Engineer: A tryptophan on a helix sits at the centre of this site on CDP-6-deoxy-delta-3,4-glucoseen reductase from Pseudomonadota. The target is: MNASVIALDRLLDERRVWKGQAQKTPSSSQPSGHSRLDASLPSGGWPEAALSEILLPRPGLGELQLLWPTLARLSQAGERLLLIAPPFLPYAPAWQLAGIDLHCLEIVHANEEDALWAAEQCLRSGSCGAVLCWPEHASDRALRRLQVAAETGQTLGFAYRPASAAHNPSPAALRLLLEGPAQVRVLKCRGGLAPARAIAL

The starting nanobody, numbered sequentially along its chain, is: QVQLVESGGGLVRPGGSLRLSCAASGSVGSFSSMGWYRQAPGKQRELVARIGYFGSTDYADSVKGRFTISRDNAKNAVYLQMNSLKPEDTAVYYCNAIGGVFRPINYWGQGTQVTVSS

The predicted pose of the binder on its target:
């Protein structure tokens, strides 16, 4: 079944109001679980098979809670969740209370360079539902490799980075800045204009 | 099955140069690290040079400035350019590669002899 029944050139020839709506990105099968965020994104959720960046000025702004609905959904479906070199020790009871099946959760410990290598291998493998990494000093080349690996493996990639990374362009399909607890700004979203205002989660 | 195949060893006079090559064969993705170790008779195997996937390098003090390691990720190959060779560099040189995301898996070549003598 194919939802695209109208050729683009035919739409443009008709000079219709739909011209303002014709740039819609296909719906994502990967909801974030935050209705206001999903409504603000071109695909209605996380970009498929892509890298999403989560930028924060400091830890403890709800950066993990942002992903908990996604991780809960994936783990309950039997998908593996990979944490690559997290800068903290996960507190298992909190993740269980969030609905995450810990049987699906795996942690890789590595130095920064090996962590980037590991993230790329896990993303490319196609064996994971999601891969989370903390590439604090990643080059544009390393991030591009992660984006390509996520596409190849059809895997959700999440990269937590310092807020200062917003000063540079990134190959990621989505870039979010945490401005406070439960407060998110979309810096970049593939397929549409980033919303002007921050989103309360 | 992964096999590391070394080449480029041999006999050379002091001050000479050799280039070692090592390539991985078999069904393998990529390695986080590749490098060269050496073992002289009666001594422990020691690191000579190591190179990470993104190009970071680590050299033994005794070879800094004389040896240069490089890798070709597309070929799963690692190279050691050895210049200004000394008799002390005489050893069997082993290719090493490290894979495995969750647990390091070390792969070793069979070794190639390098002899530096008059």
């Amino acid at each position: 079944m194919n939802a695209s029944v109208i050729a683009l050139d035919r739409l443009l020839d008709e000079r219709r109001v739909w011209k303002g709506q014709a740039q819609k990105t296909p719906s994502s099968s990967q909801p974030s679980g935050h209705s206001r965020l999903d409504a603000s994104l071109p695909s209605g959720g996380w970009p498929e098979a892509a890298l999403s960046e989560i930028l924060l000025p400091r830890p403890g702004l709800g950066e993990l809670q942002l992903l908990w609905p996604t991780l809960a959904r994936l783990s309950q479906a039997g998908e593996r969740l990979l944490l690559i070199a997290p800068p903290f020790l996960p507190y298992a009871p909190a993740w269980q209370l969030a609905g995450i099946d810990l049987h699906c959760l795996e942690i890789v410990h590595a130095n920064e360079e090996d962590a980037l290598w590991a993230a790329e291998q896990c993303l490319r493998s196609g064996s994971c539902g999601a891969v989370l990494c903390w590439p604090e000093h990643a080059s544009d080349r390393a991030l591009r490799r992660l984006q390509v690996a996520a596409e190849t493996g059809q895997t959700l990639g999440f990269a937590y980075r310092p807020a200062s990374a917003a000063h540079n362009p990134s190959p990621a399909a989505l870039r979010l800045l945490l401005e406070g607890p439960a407060q998110v700004r979309v810096l970049k979203c593939r397929g549409g204009l980033a919303p002007a205002r921050a989103i309360a989660l | 099955q992964v096999q590391l195949v070394e080449s480029g060893g041999g006999l050379v006079r002091p001050g000479g140069s050799l280039r070692l090559s090592c390539a991985a064969s078999g069904s393998v993705g990529s390695f986080s690290s590749m490098g060269w170790y050496r073992q002289a008779p009666g001594k422990q195997r020691e690191l000579v040079a190591r190179i990470g996937y993104f190009g970071s390098t680590d050299y033994a003090d005794s070879v800094k400035g004389r040896f240069t390691i490089s890798r070709d990720n597309a070929k799963n190959a690692v190279y050691l350019q050895m210049n200004s060779l000394k008799p002390e560099d005489t050893a069997v040189y082993y290719c090493n590669a490290i894979g495995g995301v969750f647990r390091p898996i070390n792969y070793w070549g069979q070794g190639t002899q390098v002899t530096v003598s008059s």

Analyst: All structures and outcomes here are computed, not measured. That tryptophan is the target's Trp117, and all three binder CDR loops reach it.

Engineer: The binder's Ser32, in CDR1, rests against Trp117. Should we expect Ser32Lys to improve binding?

Analyst: Yes, improvement is expected, and this mutant becomes the parent for further swaps. Lys32 keeps Trp117 and reaches the target's Asp114, probably helped by its length and positive charge. The binder's CDR2 also gains contacts with the target's Glu113 and Arg145.

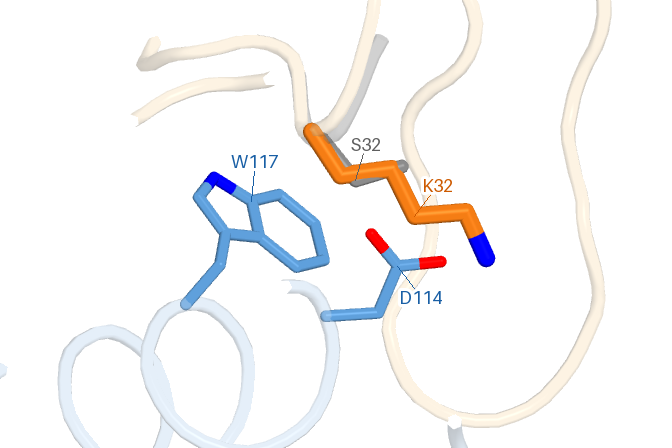
Ser32Lys, with the old side chain gray, the new one orange, and target residues Asp114 and Trp117 blue. Dashes in these pictures mark polar contacts in a single prediction; the text follows the consensus of the predictions, so the two can differ.

Engineer: The binder's Phe54, in CDR2, lies against the target's Glu113, Leu116, Ala142 and Arg145. What consequence does Phe54Tyr have?

Analyst: Predicted binding becomes weaker. Tyr54 trades Arg145 for Trp117 and hydrogen-bonds to the target's Glu120, while the binder's Tyr53 loses its backbone bond to Glu113. In this parent, the hydroxyl may shift the loop.

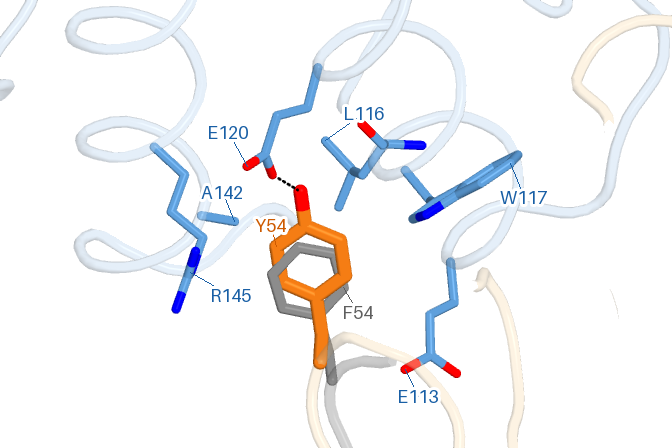
Phe54Tyr among target residues Glu113, Trp117, Glu120 and Arg145.

Engineer: The binder's Phe102, in CDR3, covers Leu82 and Val108 on the target's strands. What does Phe102Trp do to the complex?

Analyst: It is predicted to weaken it. Trp102 keeps both contacts and adds the target's Glu106, but CDR2 loses backbone bonds to Glu113 and a contact with Arg145. The larger ring may tilt the binder.

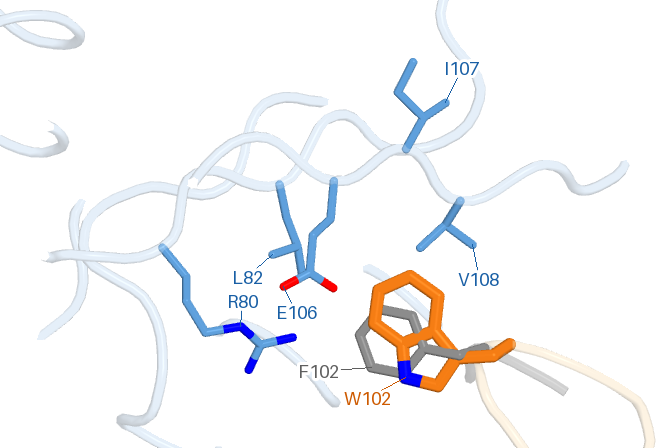
Phe102Trp beside target residues Leu82, Glu106 and Val108.

Engineer: In CDR1, Ser30 hydrogen-bonds to the target's Trp117 and Gln121, while Phe31 grazes Trp117. How should Ser30Lys+Phe31Asn compare with the parent?

Analyst: Binding is expected to be greatly impaired. No reliable pose emerges, so contacts cannot explain it, and neither swap can be singled out.

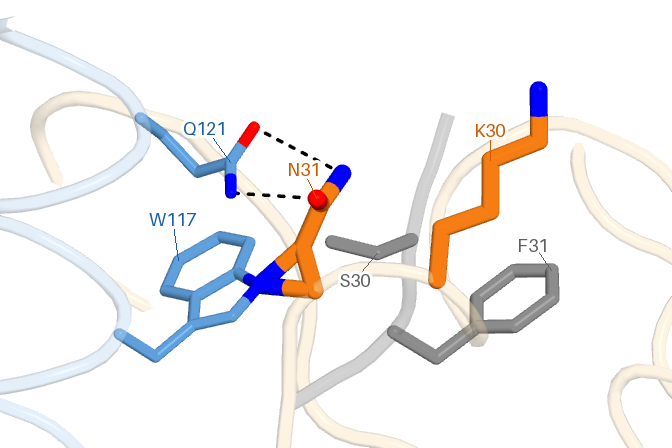
Ser30Lys+Phe31Asn with target residues Trp117 and Gln121.

Engineer: The binder's Lys32 meets Asp114 and Trp117, and its Gly99, in CDR3, brushes Trp117. How would you describe the impact of Lys32Leu+Gly99Phe?

Analyst: Strongly negative in the prediction, with no dependable placement. Losing the charge near Asp114 could matter, as could crowding from the new ring.

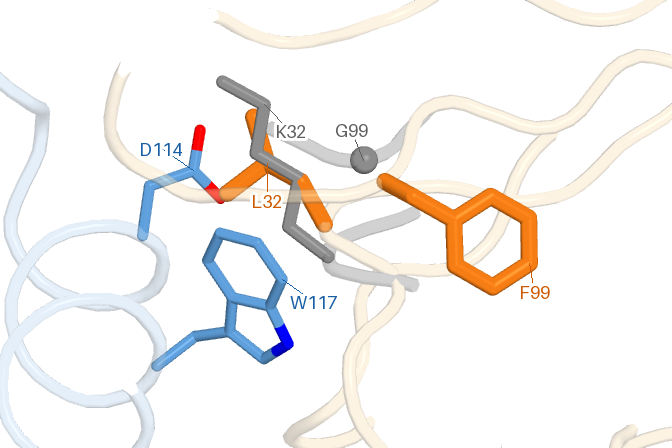
Lys32Leu+Gly99Phe laid onto the parent's pose, beside target residues Asp114 and Trp117.

Engineer: The binder's Phe31 skims Trp117, and its Phe102 covers Leu82 and Val108. What is predicted for Phe31Ile+Phe102Thr?

Analyst: Decline, and a steep one. The pose is uncertain. Both aromatic rings go at once, so this mutant cannot separate their roles.

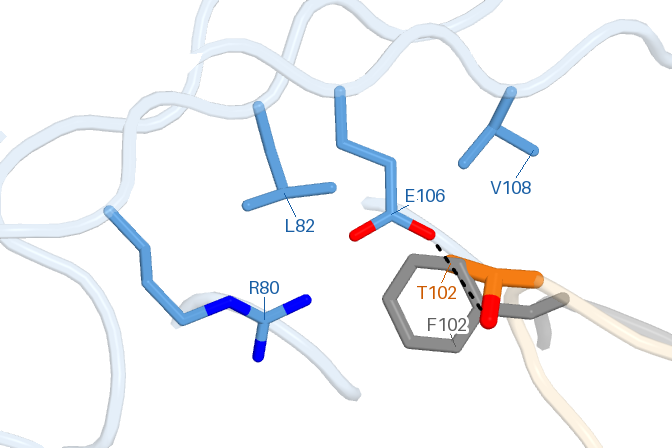
The Phe102Thr swap with target residues Leu82, Glu106 and Val108.

Engineer: The binder's Val101, in CDR3, nestles among the target's Val108, Trp117, Ala118, Gln121 and Cys122, next to Phe102 on the strands. Should Val101Leu+Phe102Met improve things?

Analyst: No, expect a large decline, with no trustworthy pose. Leucine may overfill valine's niche, or flexible methionine may replace a flat ring poorly.

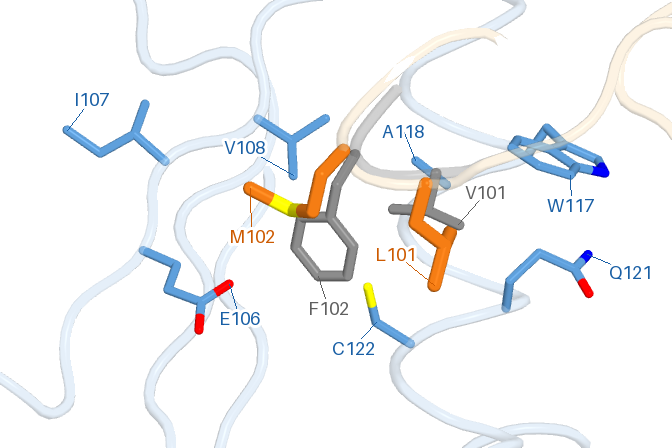
Val101Leu+Phe102Met near target residues Val108, Trp117, Ala118 and Cys122.

Engineer: With Val101 in that niche and Phe54 against Leu116 and Ala142, what follows from Phe54Val+Val101Ala?

Analyst: Predicted binding becomes much weaker, and the binder finds no convincing position. Shrinking both side chains probably removes too much nonpolar surface, though their shares are unknown.

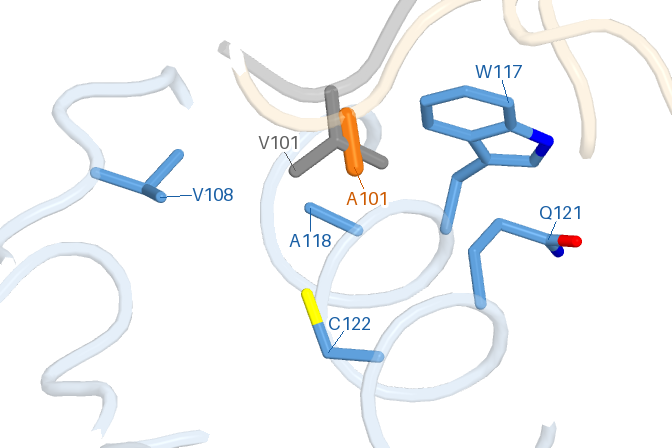
The Val101Ala swap among target residues Val108, Trp117, Ala118 and Cys122.

Engineer: The parent still has Phe54 against Glu113, Leu116, Ala142 and Arg145, and Gly99 just reaching Trp117. What does Phe54Tyr+Gly99Ala do to the complex?

Analyst: It is predicted to strengthen it, so both swaps join Lys32 in the parent. Tyr54 keeps phenylalanine's contacts, Ala99 still only brushes Trp117, and Tyr53 loses its bond to Glu120. Since Phe54Tyr alone fares worse, Ala99 makes the difference alongside Tyr54. The contacts don't show why, but alanine may stiffen CDR3.

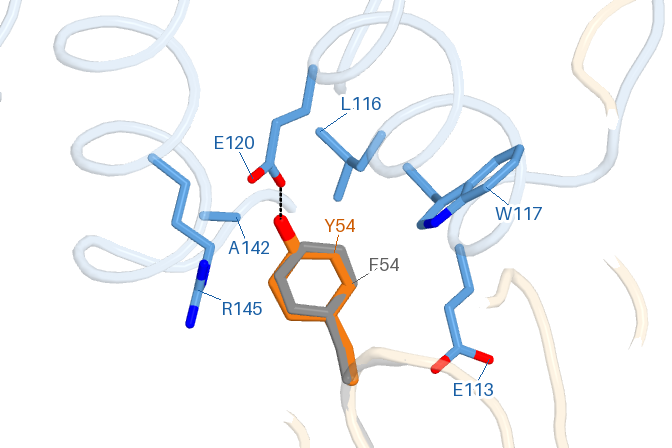
The Phe54Tyr swap with target residues Glu113, Leu116, Ala142 and Arg145.

Engineer: The binder's Phe102 now touches Leu82, Glu106 and Val108. What is the expected outcome of Phe102Arg against this parent?

Analyst: Likely much impaired. Arg102 forms a salt bridge with Glu106, but leaves Leu82 and Val108 and approaches the target's positive Arg80. The bridge apparently cannot offset lost nonpolar contact and repulsion.

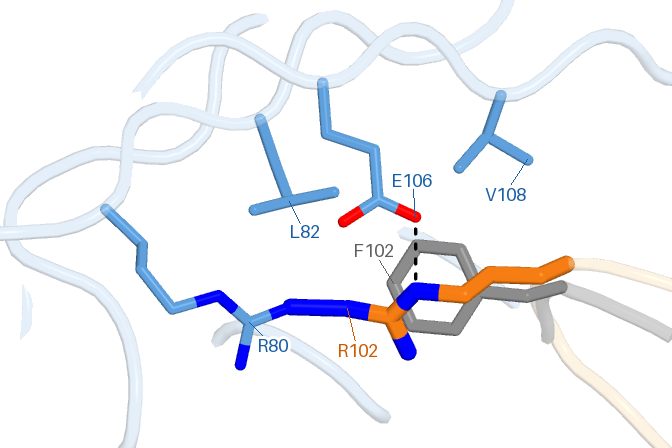
Phe102Arg beside target residues Arg80, Leu82, Glu106 and Val108.

Engineer: The binder's Tyr53 leans on Trp117 and Arg145, hydrogen-bonds to Arg145, and makes a backbone bond to Glu113. What is the impact of Tyr53Thr?

Analyst: Strongly negative, by prediction. Thr53 keeps only Trp117, and the binder's Gly55 and Ser56 lose their backbone bonds to Glu113. Threonine seems too short to span Trp117 and Arg145.

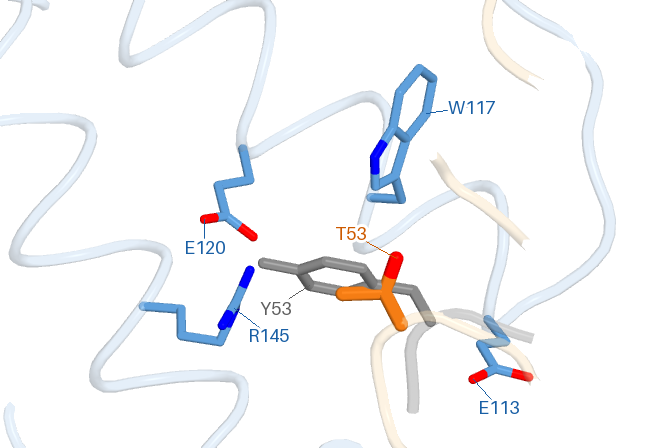
Tyr53Thr with target residues Glu113, Trp117 and Arg145.

Engineer: The binder's Tyr54 lies against Glu113, Leu116, Ala142 and Arg145. A verdict on the predicted effect of Tyr54Ser?

Analyst: Decline. Ser54 retains only Glu113, and although Tyr53 regains its Glu120 bond, it no longer presses against Arg145. Serine probably leaves the space by Leu116 and Ala142 unfilled.

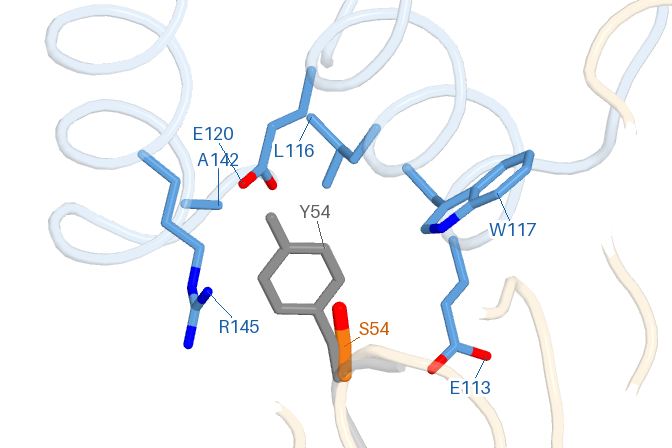
Tyr54Ser among target residues Glu113, Leu116, Ala142 and Arg145.

Engineer: Tyr53 spans Trp117 and Arg145 with its ring. If we introduced Tyr53His, should the binder improve?

Analyst: No, expect a large decline. His53 keeps Trp117 and the backbone bond to Glu113 but loses Arg145, and Ser30 loses its bond to Gln121. As with threonine, the likely shortfall is reach.

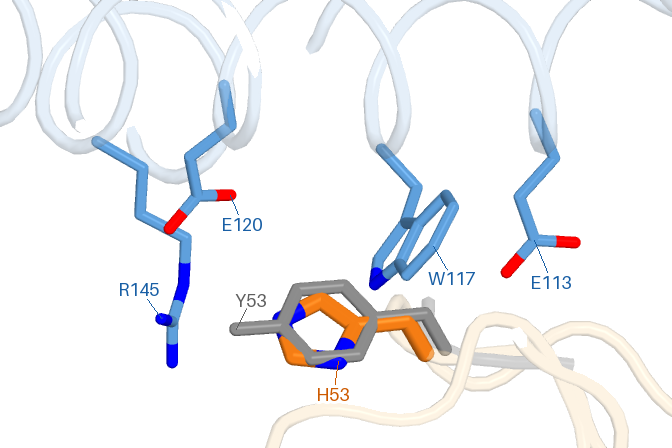
Tyr53His near target residues Glu113, Trp117 and Arg145.

Engineer: Lys32 touches Asp114 and Trp117, while Tyr54 fills the space by Leu116 and Ala142. What consequence does Lys32Arg+Tyr54Asn have?

Analyst: Modelled binding becomes far weaker. Arg32 forms a salt bridge with Asp114, and Asn54 hydrogen-bonds to Arg145 as Tyr53 loses that bond. Contact with Leu116 and Ala142 disappears. The polar gains may not repay the lost packing, though neither swap is isolated.

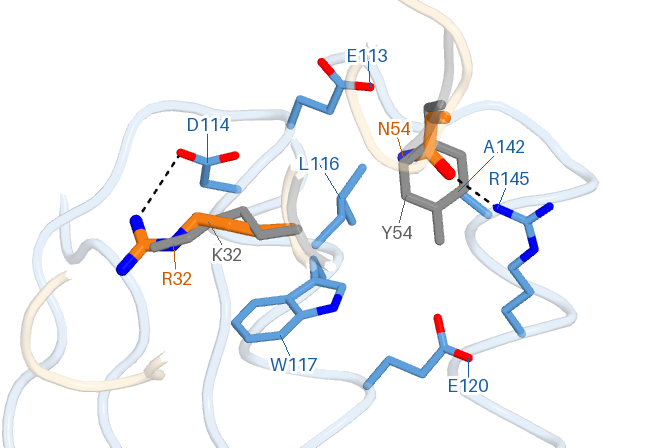
Lys32Arg+Tyr54Asn with target residues Asp114, Leu116, Ala142 and Arg145.

Engineer: Ser30 bonds to Trp117 and Gln121, and Phe102 meets Leu82, Glu106 and Val108. What does Ser30Asn+Phe102Tyr do to the complex?

Analyst: It is predicted to weaken it greatly. Asn30 loses both bonds. Tyr102 hydrogen-bonds to Arg80 and Glu106 but leaves Leu82, and CDR2 sheds backbone bonds to Glu113 despite gains at Leu116 and Glu120. Either swap could be displacing the binder.

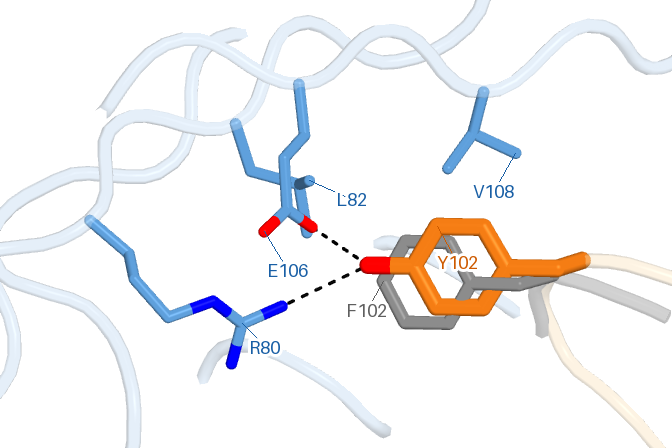
The Phe102Tyr swap beside target residues Arg80, Leu82 and Glu106.

Engineer: In CDR2, Ser56 hydrogen-bonds to Glu113 through backbone and side chain, while Tyr54 touches Glu113, Leu116, Ala142 and Arg145. How should Tyr54Ile+Ser56Glu compare with the parent?

Analyst: Expect binding to be severely impaired. Ile54 touches only Glu113, and Glu56 puts a negative charge beside that same acid. Binder positions 54 to 56 all lose their hydrogen bonds to it. Repulsion and lost packing plausibly both contribute.

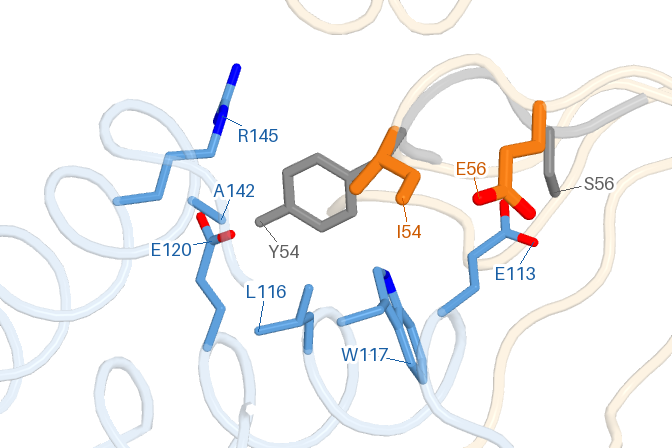
Tyr54Ile+Ser56Glu with target residues Glu113, Leu116, Ala142 and Arg145.

Engineer: The binder's Phe31 has only glancing contact with Trp117. How would you describe the impact of Phe31Ile alone?

Analyst: Strongly negative, the prediction says. Ile31 still grazes Trp117 and Lys32 gains a salt bridge with Asp114, but Ser30 loses its bond to Trp117, and Tyr53 its bonds to Glu113 and Arg145. Phe31 may support the loops' shape, which would also fit both double mutants that replace it.

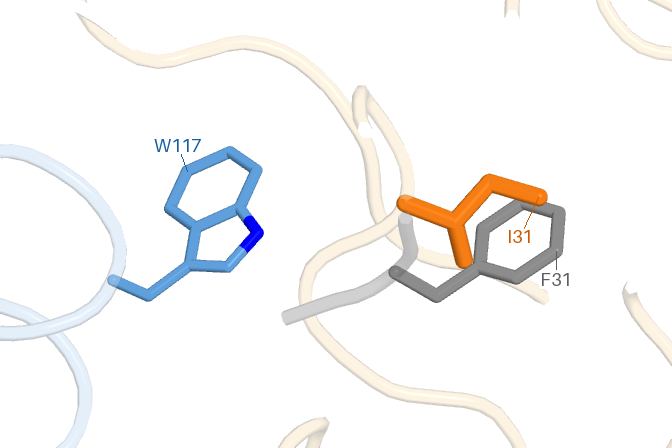
Phe31Ile beside target residue Trp117.

Engineer: Which design comes out best overall?

Analyst: Ser32Lys+Phe54Tyr+Gly99Ala, predicted to be far better than the start, with moderate confidence in its interface. Its sequence is: QVQLVESGGGLVRPGGSLRLSCAASGSVGSFKSMGWYRQAPGKQRELVARIGYYGSTDYADSVKGRFTISRDNAKNAVYLQMNSLKPEDTAVYYCNAIAGVFRPINYWGQGTQVTVSS

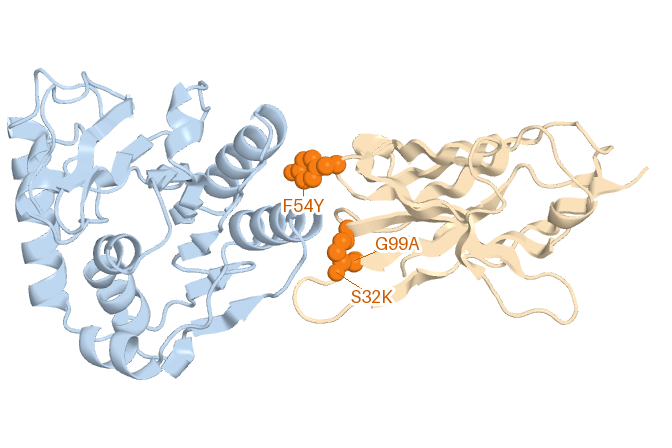
The whole final complex, with the target pale blue, the binder pale orange, and side chains that differ from the start as orange spheres.

Engineer: What does this target want from a binder?

Analyst: The predictions favor surrounding the target's Trp117 with a small hydrogen-bonding Ser30, a Lys32 that reaches Asp114, and a Tyr53 long enough to reach Arg145. They favor an aromatic ring at binder position 54 against Leu116 and Ala142, with tyrosine helping only in company with Ala99. The CDR2 backbone and Ser56 hold the target's Glu113. In CDR3, compact Val101 fills its niche, though it is never swapped alone, and Phe102 covers Leu82 and Val108.

They disfavor shorter side chains at binder positions 53 and 54, extra bulk or positive charge at 102, and probably an acid beside Glu113. They also favor keeping Phe31, however little it touches, and preserving nonpolar packing over trading it for new polar bonds.